Designing a minibinder against a DUF3617 family protein

The target is a DUF3617 family protein from a Betaproteobacteria bacterium. Its binding site consists mostly of strands and loops, with aromatic and aliphatic side chains flanked by charged ones.

Target sequence: MPQVRLGLLVLGLAASPFAVAQTDIRPGLWDMSVEFSVPADPAFKQPAISRPQCLTAADARDPSRLLAEMSVPGATGCAISGKTASSGHLEFEVKCEGIFAIGGHGSVDYTPDALHGTVNLDFSLGDPKAAKRTGSVSRIAARRVGDC

The starting binder has 69 residues and two helices: NLEEEKKAYEEWLRPVQSLIKETKEEIKKYEKEGEPFVVMLKRFLLWWLEKLEKEAKEEIKELEEEIKQ

Folding the sequences together gives this model.
């Protein structure tokens, strides 16, 4: 039986121009700084903290987990979702399981050698009258200083 | 009623106090491990939990006085 080939010109659907959260951040040794605040409760005070951090190639391509872990206790039970990365800007959502209900949003601008941004967290704990809630802002600034 | 409300706060307070104890232990652990970002956030959570504990104890005390009347 002869096969009849139907000449079908199929235009492929263009994939979305938005890639999954991959960046051009360089791996290496970074000086990471966090300024922590509680907008609704100015009585809380802590000094800003800086430390070196070695970013692997995987960390550099998608730093969202590392940035969330710097802002969330223990990192256990946290899921990162809603990731976008384009034009030197990264956004992501955080949700953590545990005794607290923890949710948050990260928003970061970056170049190959620098990043800065915020992670906003919401904390909730049940109470007999109403849920008790609080929030925090971690301001993150980092710059590549060398090789690990 | 007031006695049920007081009991609800007492039952809520026990896990809060357990969390305070656990958070203090975690702060010591992460200070030893050199994890300053984790310590920073856990000190905030400890401060918040201790504030909540104080508020609940005050509510329990107020309910006890109302029950006596």
């Amino acid at each position: 039986m002869p096969q009849v080939r139907l000449g079908l010109l199929v235009l492929g659907l263009a994939a979305s121009p938005f890639a999954v959260a991959q960046t051009d951040i360089r791996p290496g040794l970074w000086d990471m700084s966090v300024e922590f605040s509680v907008p609704a409760d100015p009585a809380f005070k802590q000094p800003a903290i800086s430390r070196p951090q070695c970013l692997t190639a995987a960390d550099a391509r998608d730093p969202s987990r590392l940035l969330a872990e710097m802002s969330v206790p223990g990192a256990t039970g946290c899921a990162i979702s809603g990731k976008t990365a384009s034009s030197g800007h990264l956004e992501f959502e955080v949700k953590c399981e545990g005794i607290f209900a923890i949710g948050g949003h990260g928003s970061v601008d970056y170049t190959p050698d620098a990043l800065h941004g915020t992670v906003n967290l919401d904390f909730s704990l049940g109470d007999p009258k109403a849920a008790k809630r609080t929030g925090s802002v971690s301001r993150i600034a980092a710059r590549r200083v060398g090789d690990c | 009623n007031l006695e049920e409300e007081k009991k609800a706060y007492e039952e809520w307070l026990r896990p809060v106090q357990s969390l305070i104890k656990e958070t203090k232990e975690e702060i010591k652990k992460y200070e030893k491990e050199g994890e300053p970002f984790v310590v920073m956030l856990k000190r905030f959570l400890l401060w918040w939990l201790e504030k909540l504990e104080k508020e609940a104890k005050e509510e329990i005390k107020e309910l006890e006085e109302e029950i006596k009347q």

All structures here are computed, and every verdict on binding comes from a prediction rather than a measurement. Each step mutates the best design so far, called the reference.

1. What do F37E and L41M do together in the second helix? Predicted affinity rises, and this variant becomes the reference. Binder Phe37 lies against target Val34, Ile49, Arg51 and Met70; Glu37 keeps Ile49, reaches Pro73 and takes over the salt bridge to Arg51 from binder Glu35. Flexible Met41 keeps leucine's contacts with target Phe36 and Pro73 but trades Val72 for Phe123. Charge pairing and hydrophobic fit may both contribute, though neither mutation is tested alone.

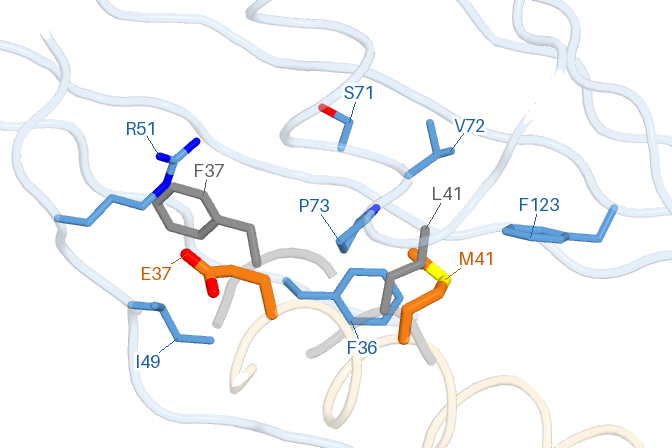
F37E and L41M, with old side chains gray, new ones orange and target residues, including Phe36, Arg51, Pro73 and Phe123, blue. Only one of the repeated predictions is pictured each time, with dashes for its possible hydrogen bonds; the text goes by what most predictions agree on, which may be fewer bonds.

2. How does L49Y fare, further along that helix? It is expected to hurt. Both side chains touch target Phe100, but binder Met41 and Leu45 lose target Phe123, suggesting that the bulkier tyrosine shifts the neighboring packing.

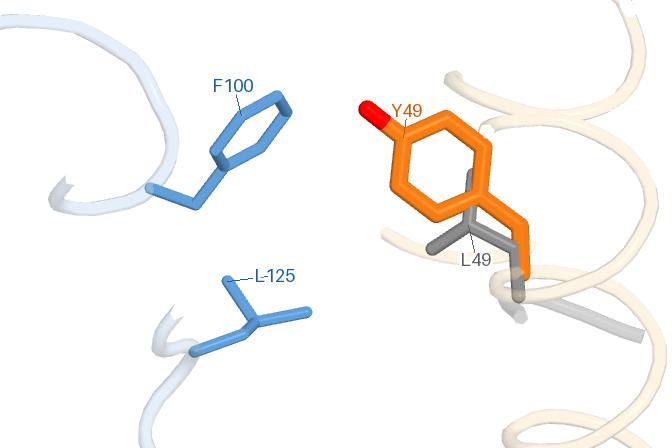
L49Y beside target Phe100 and Leu125.

3. What happens with E37Q? Predicted affinity falls. Glutamine has nearly glutamate's shape but no charge, so the salt bridge to target Arg51 becomes a hydrogen bond, and contact moves from target Pro73 to Val34. The negative charge probably matters here.

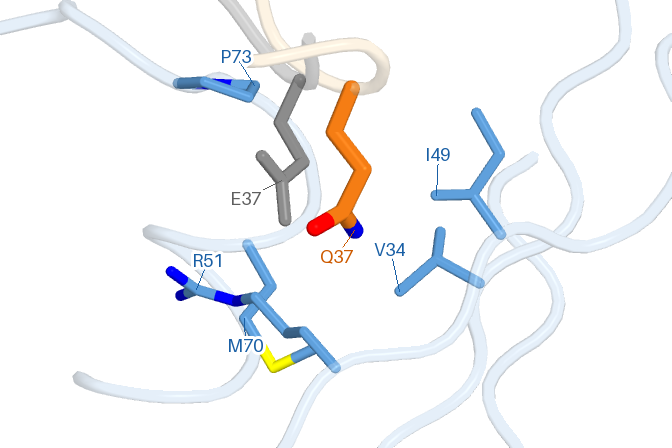
E37Q near target Val34, Ile49, Arg51 and Pro73.

4. What comes of adding a hydroxyl through F44Y? The calculation strongly disfavors it. Binder Phe44 nestles among target Phe36, Val38, Phe44, Phe123 and Thr134, whereas the variant cannot be placed reliably. This largely nonpolar pocket may offer a hydroxyl neither room nor a partner.

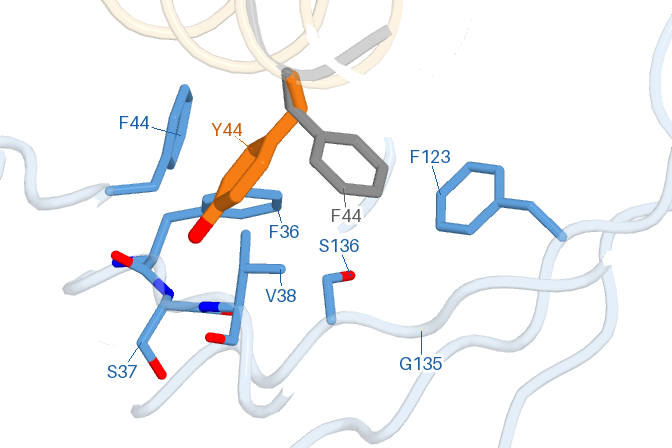
F44Y overlaid on the reference pose, among target Phe36, Val38, Phe44 and Phe123.

5. How does V38H, early in the second helix, compare? It is favored by the calculation and joins Glu37 and Met41 in the reference. Binder Val38 touches target Pro73 and Gly74, while His38 touches only Pro73, so local contacts do not explain the gain. Farther away, binder Glu5 gains a salt bridge to target Lys129, and binder Ala8 meets target Pro128.

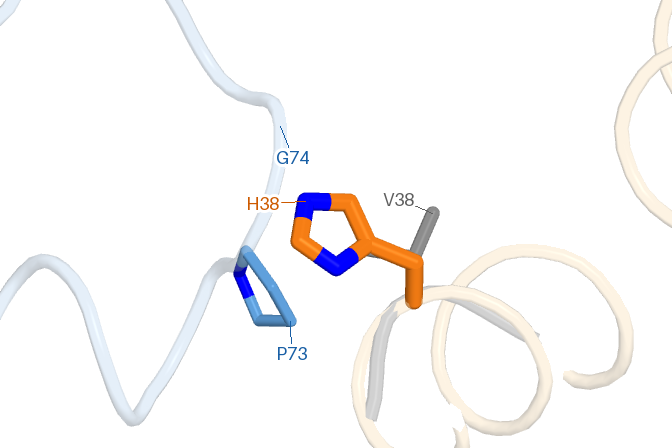
V38H beside target Pro73 and Gly74.

6. What if E5K reverses a charge in the first helix? The mutation is predicted to be harmful. The salt bridge to target Lys129 disappears, and Lys5 finds no steady partner. Binder Ala8 and Tyr9 also lose their hold on the same target loop, perhaps because like charges repel.

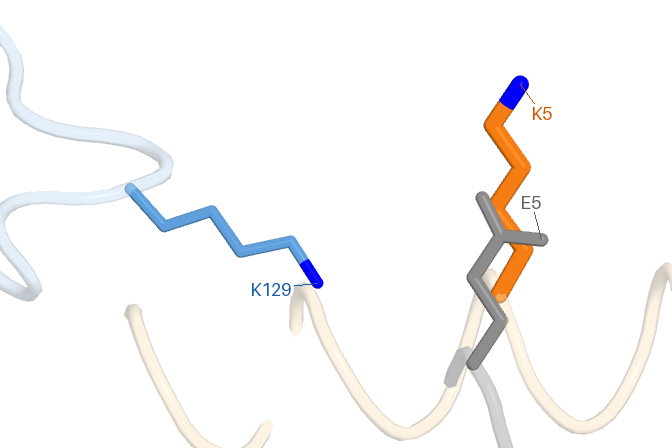
E5K near target Lys129.

7. Does K29Y, late in the first helix, make a difference? Predicted affinity is about the same, and the reference keeps Lys29. Neither side chain makes lasting contact with the target, which probably explains the indifference.

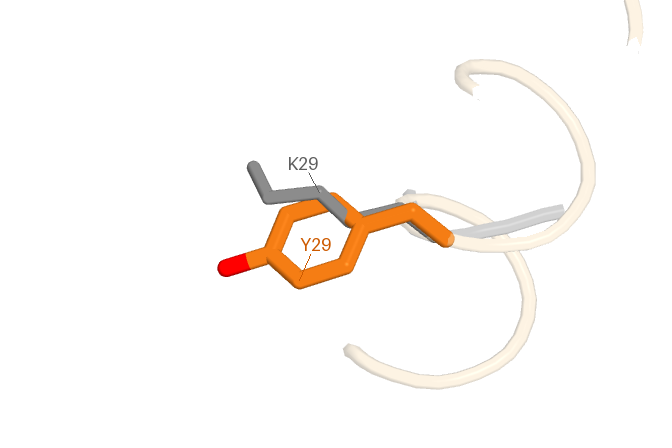
K29Y, with no target residue near enough to draw.

8. And the charge reversal E59K in the second helix? It is predicted to be harmless but brings no gain, so it is not kept. Neither Glu59 nor Lys59 steadily engages the target. Binder Glu55 loses its salt bridge to target Lys132 while binder Met40 gains target Ile49, so such shifts may be minor or may cancel.

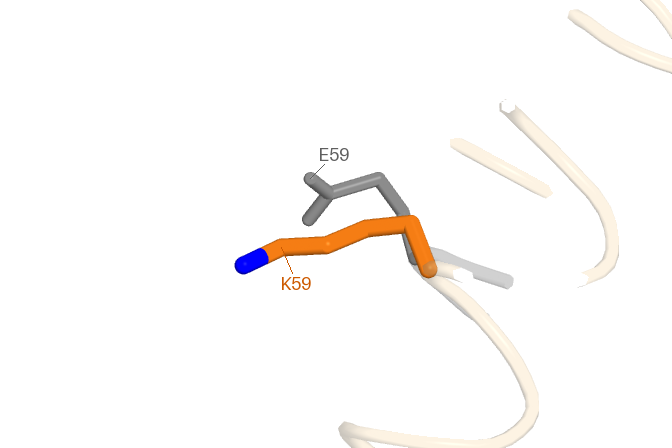
E59K, with no target residue close enough to show.

9. What follows from combining F44M and L52E? Predicted affinity falls sharply, and no trustworthy binding arrangement emerges. Methionine removes the ring from the pocket around target Phe36 and Phe123, while glutamate puts a charge where binder Leu52 rests against target Lys132. This step alone cannot separate the effects.

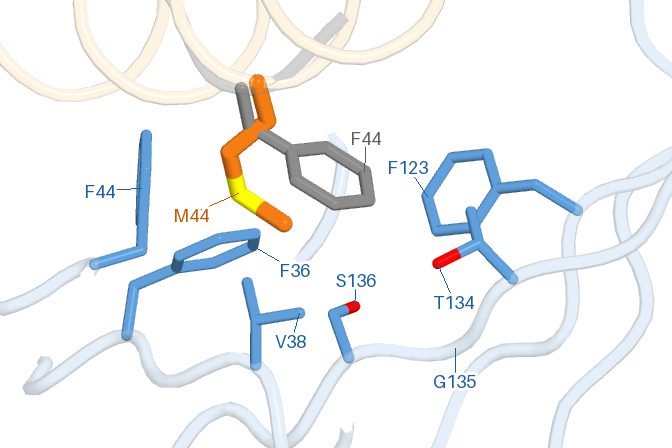
F44M laid onto the reference pose, near target Phe36, Phe44, Phe123 and Thr134.

10. How do H38V and W47N fare as a pair? They are expected to hurt badly, and the variant's placement becomes uncertain. H38V undoes the earlier mutation beside target Pro73. Binder Trp47 covers target Val38, Asp41 and Phe44 and hydrogen-bonds to Asp41, a reach that small asparagine is unlikely to match. Earlier designs dock with valine at binder position 38, which casts suspicion on W47N, but it is not tested alone.

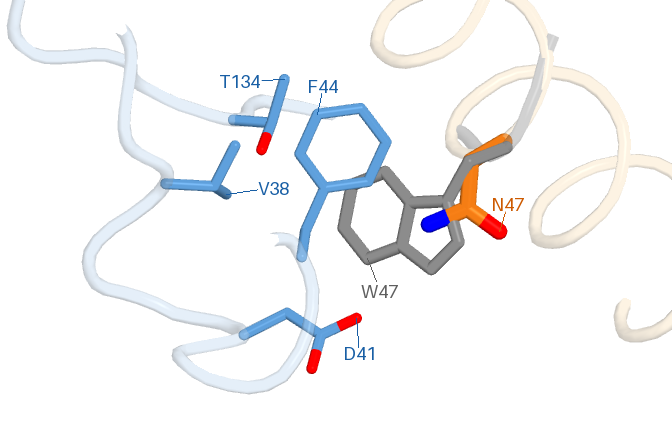
W47N overlaid on the reference pose, beside target Val38, Asp41, Phe44 and Thr134.

11. What does exchanging aromatic rings through W48Y do? It is strongly disfavored by the calculation. Binder Trp48 spans target Phe100, Phe123 to Leu125, and Lys132 to Thr134. Tyr48 retains part of that packing and hydrogen-bonds to the backbone of target Leu125 and Lys132, but loses Arg133. The new bonds apparently cannot replace tryptophan's broad surface.

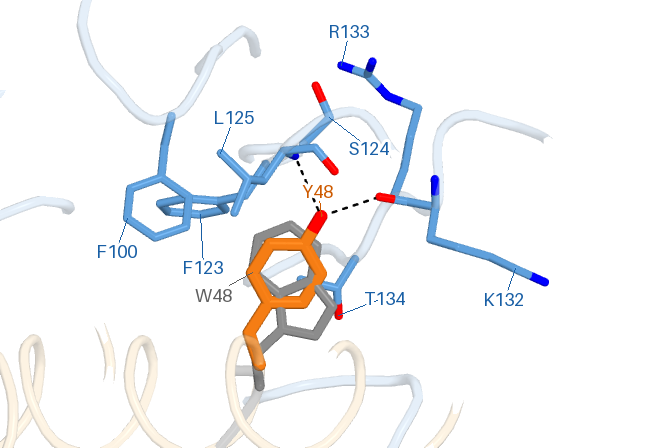
W48Y among target Phe100, Phe123, Leu125, Lys132 and Thr134.

12. What does F44M do by itself? Predicted affinity falls steeply, with no dependable pose for the binder. This mutation is therefore enough to cause a loss like that in step 9, leaving the effect of L52E unknown. Methionine is hydrophobic, so the target's phenylalanine-lined pocket seems to require a flat ring as well.

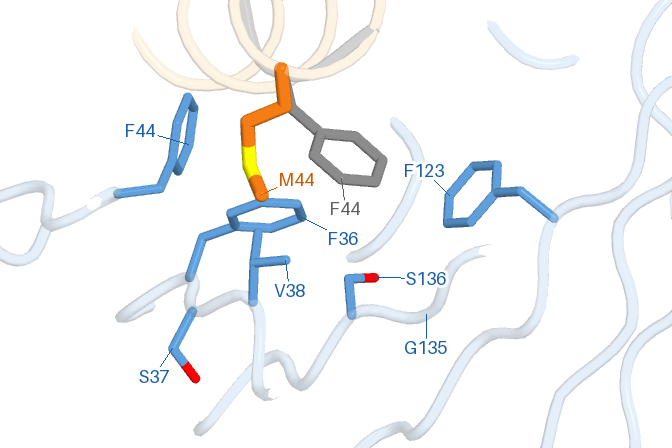
F44M superimposed on the reference pose, among target Phe36, Val38, Phe44 and Phe123.

13. How does F44Y behave now that the binder carries His38? It is again predicted to be very harmful, and phenylalanine's pocket contacts give way to an uncertain placement. Together with the methionine result, this suggests a pocket that selects for both shape and nonpolar character.

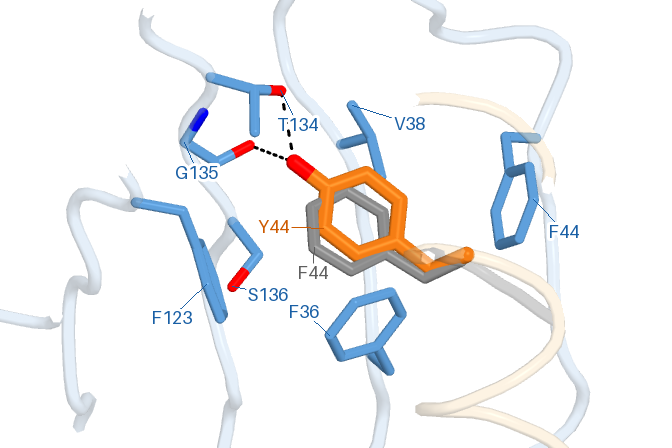
F44Y with target Phe36, Val38, Phe44, Phe123 and Thr134.

14. What about E37Q with L45P? The pair is expected to hurt. Gln37 still touches target Arg51 but forms no salt bridge. Binder Leu45 contacts target Phe100 and Phe123, whereas Pro45 exchanges Phe123 for Pro73 and may strain the helix. E37Q is already unfavorable alone, so proline's share is unclear.

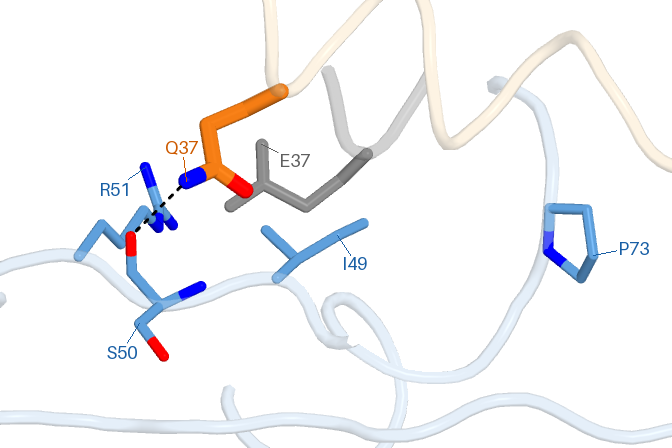
E37Q beside target Ile49, Arg51 and Pro73.

15. Where does L49M lead? Predicted affinity falls. Methionine touches target Phe100 just as leucine does, so the contacts offer no explanation. Since tyrosine is also disfavored, leucine's compact, branched shape may simply fit better.

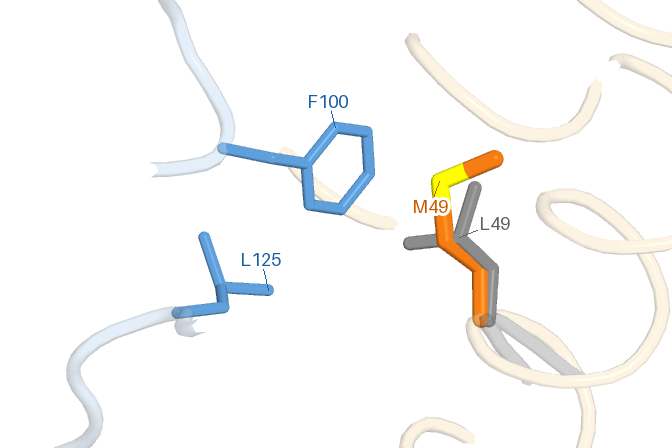
L49M near target Phe100 and Leu125.

16. What if E5D accompanies L49M? The calculation disfavors the combination. Met49 again keeps the contact with target Phe100, while Asp5 loses glutamate's salt bridge to target Lys129, plausibly because it is shorter. L49M is unfavorable by itself, so any added cost of E5D is uncertain.

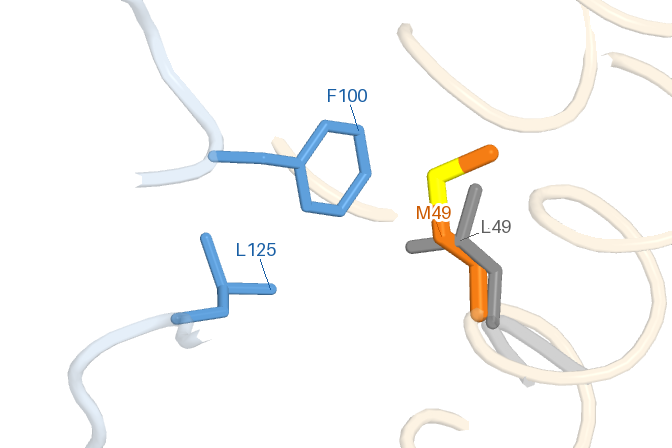
L49M in the double mutant, beside target Phe100 and Leu125.

17. What is the effect of H38N with L52V? Together they are predicted to be very harmful. Where binder His38 rests on target Pro73, Asn38 only grazes Pro73 and Gly74. Val52 keeps leucine's contact with target Lys132, but binder Met41 loses target Phe123. The smaller side chains may loosen the helix's fit, though neither can be blamed individually.

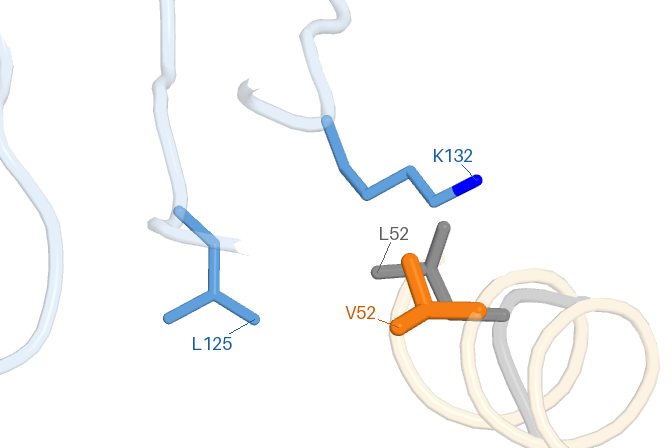
L52V beside target Leu125 and Lys132.

The best design is the reference from step 5, carrying F37E, V38H and L41M. Its predicted binding is far better than the start's, and its interface is modelled with confidence.

Final sequence: NLEEEKKAYEEWLRPVQSLIKETKEEIKKYEKEGEPEHVMMKRFLLWWLEKLEKEAKEEIKELEEEIKQ

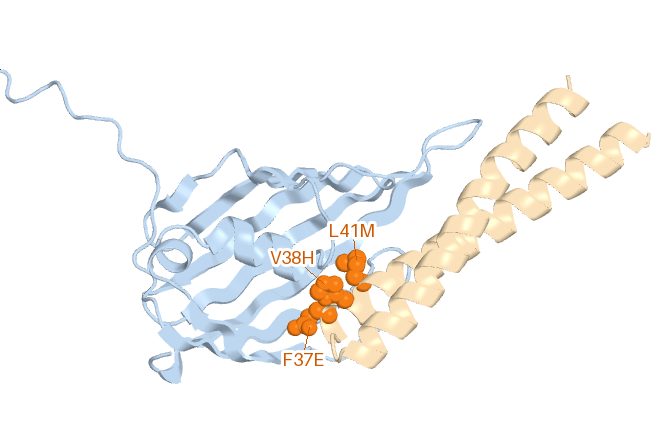
The final complex, with the target pale blue, the binder pale orange and the side chains changed by F37E, V38H and L41M as orange spheres.

What does this target want from a binder? The predictions favor a helix that lays large hydrophobic side chains across its strands. Binder Phe44 fills the pocket around target Phe36 and Phe123, and binder Trp48 spreads from target Phe100 to Thr134. Beside them, leucine is the preferred residue tried at binder position 49. Binder Met41, Leu45, Trp47 and Leu52 complete this face, although their mutations are only tested in pairs.

At the edges, the predictions favor glutamates at binder positions 37 and 5, facing target Arg51 and Lys129, and histidine at binder position 38, beside target Pro73. They argue against neutralizing binder Glu37, reversing the charge of Glu5, shrinking Trp48 to tyrosine, or replacing the binder's Phe44 even with something as similar as tyrosine or methionine.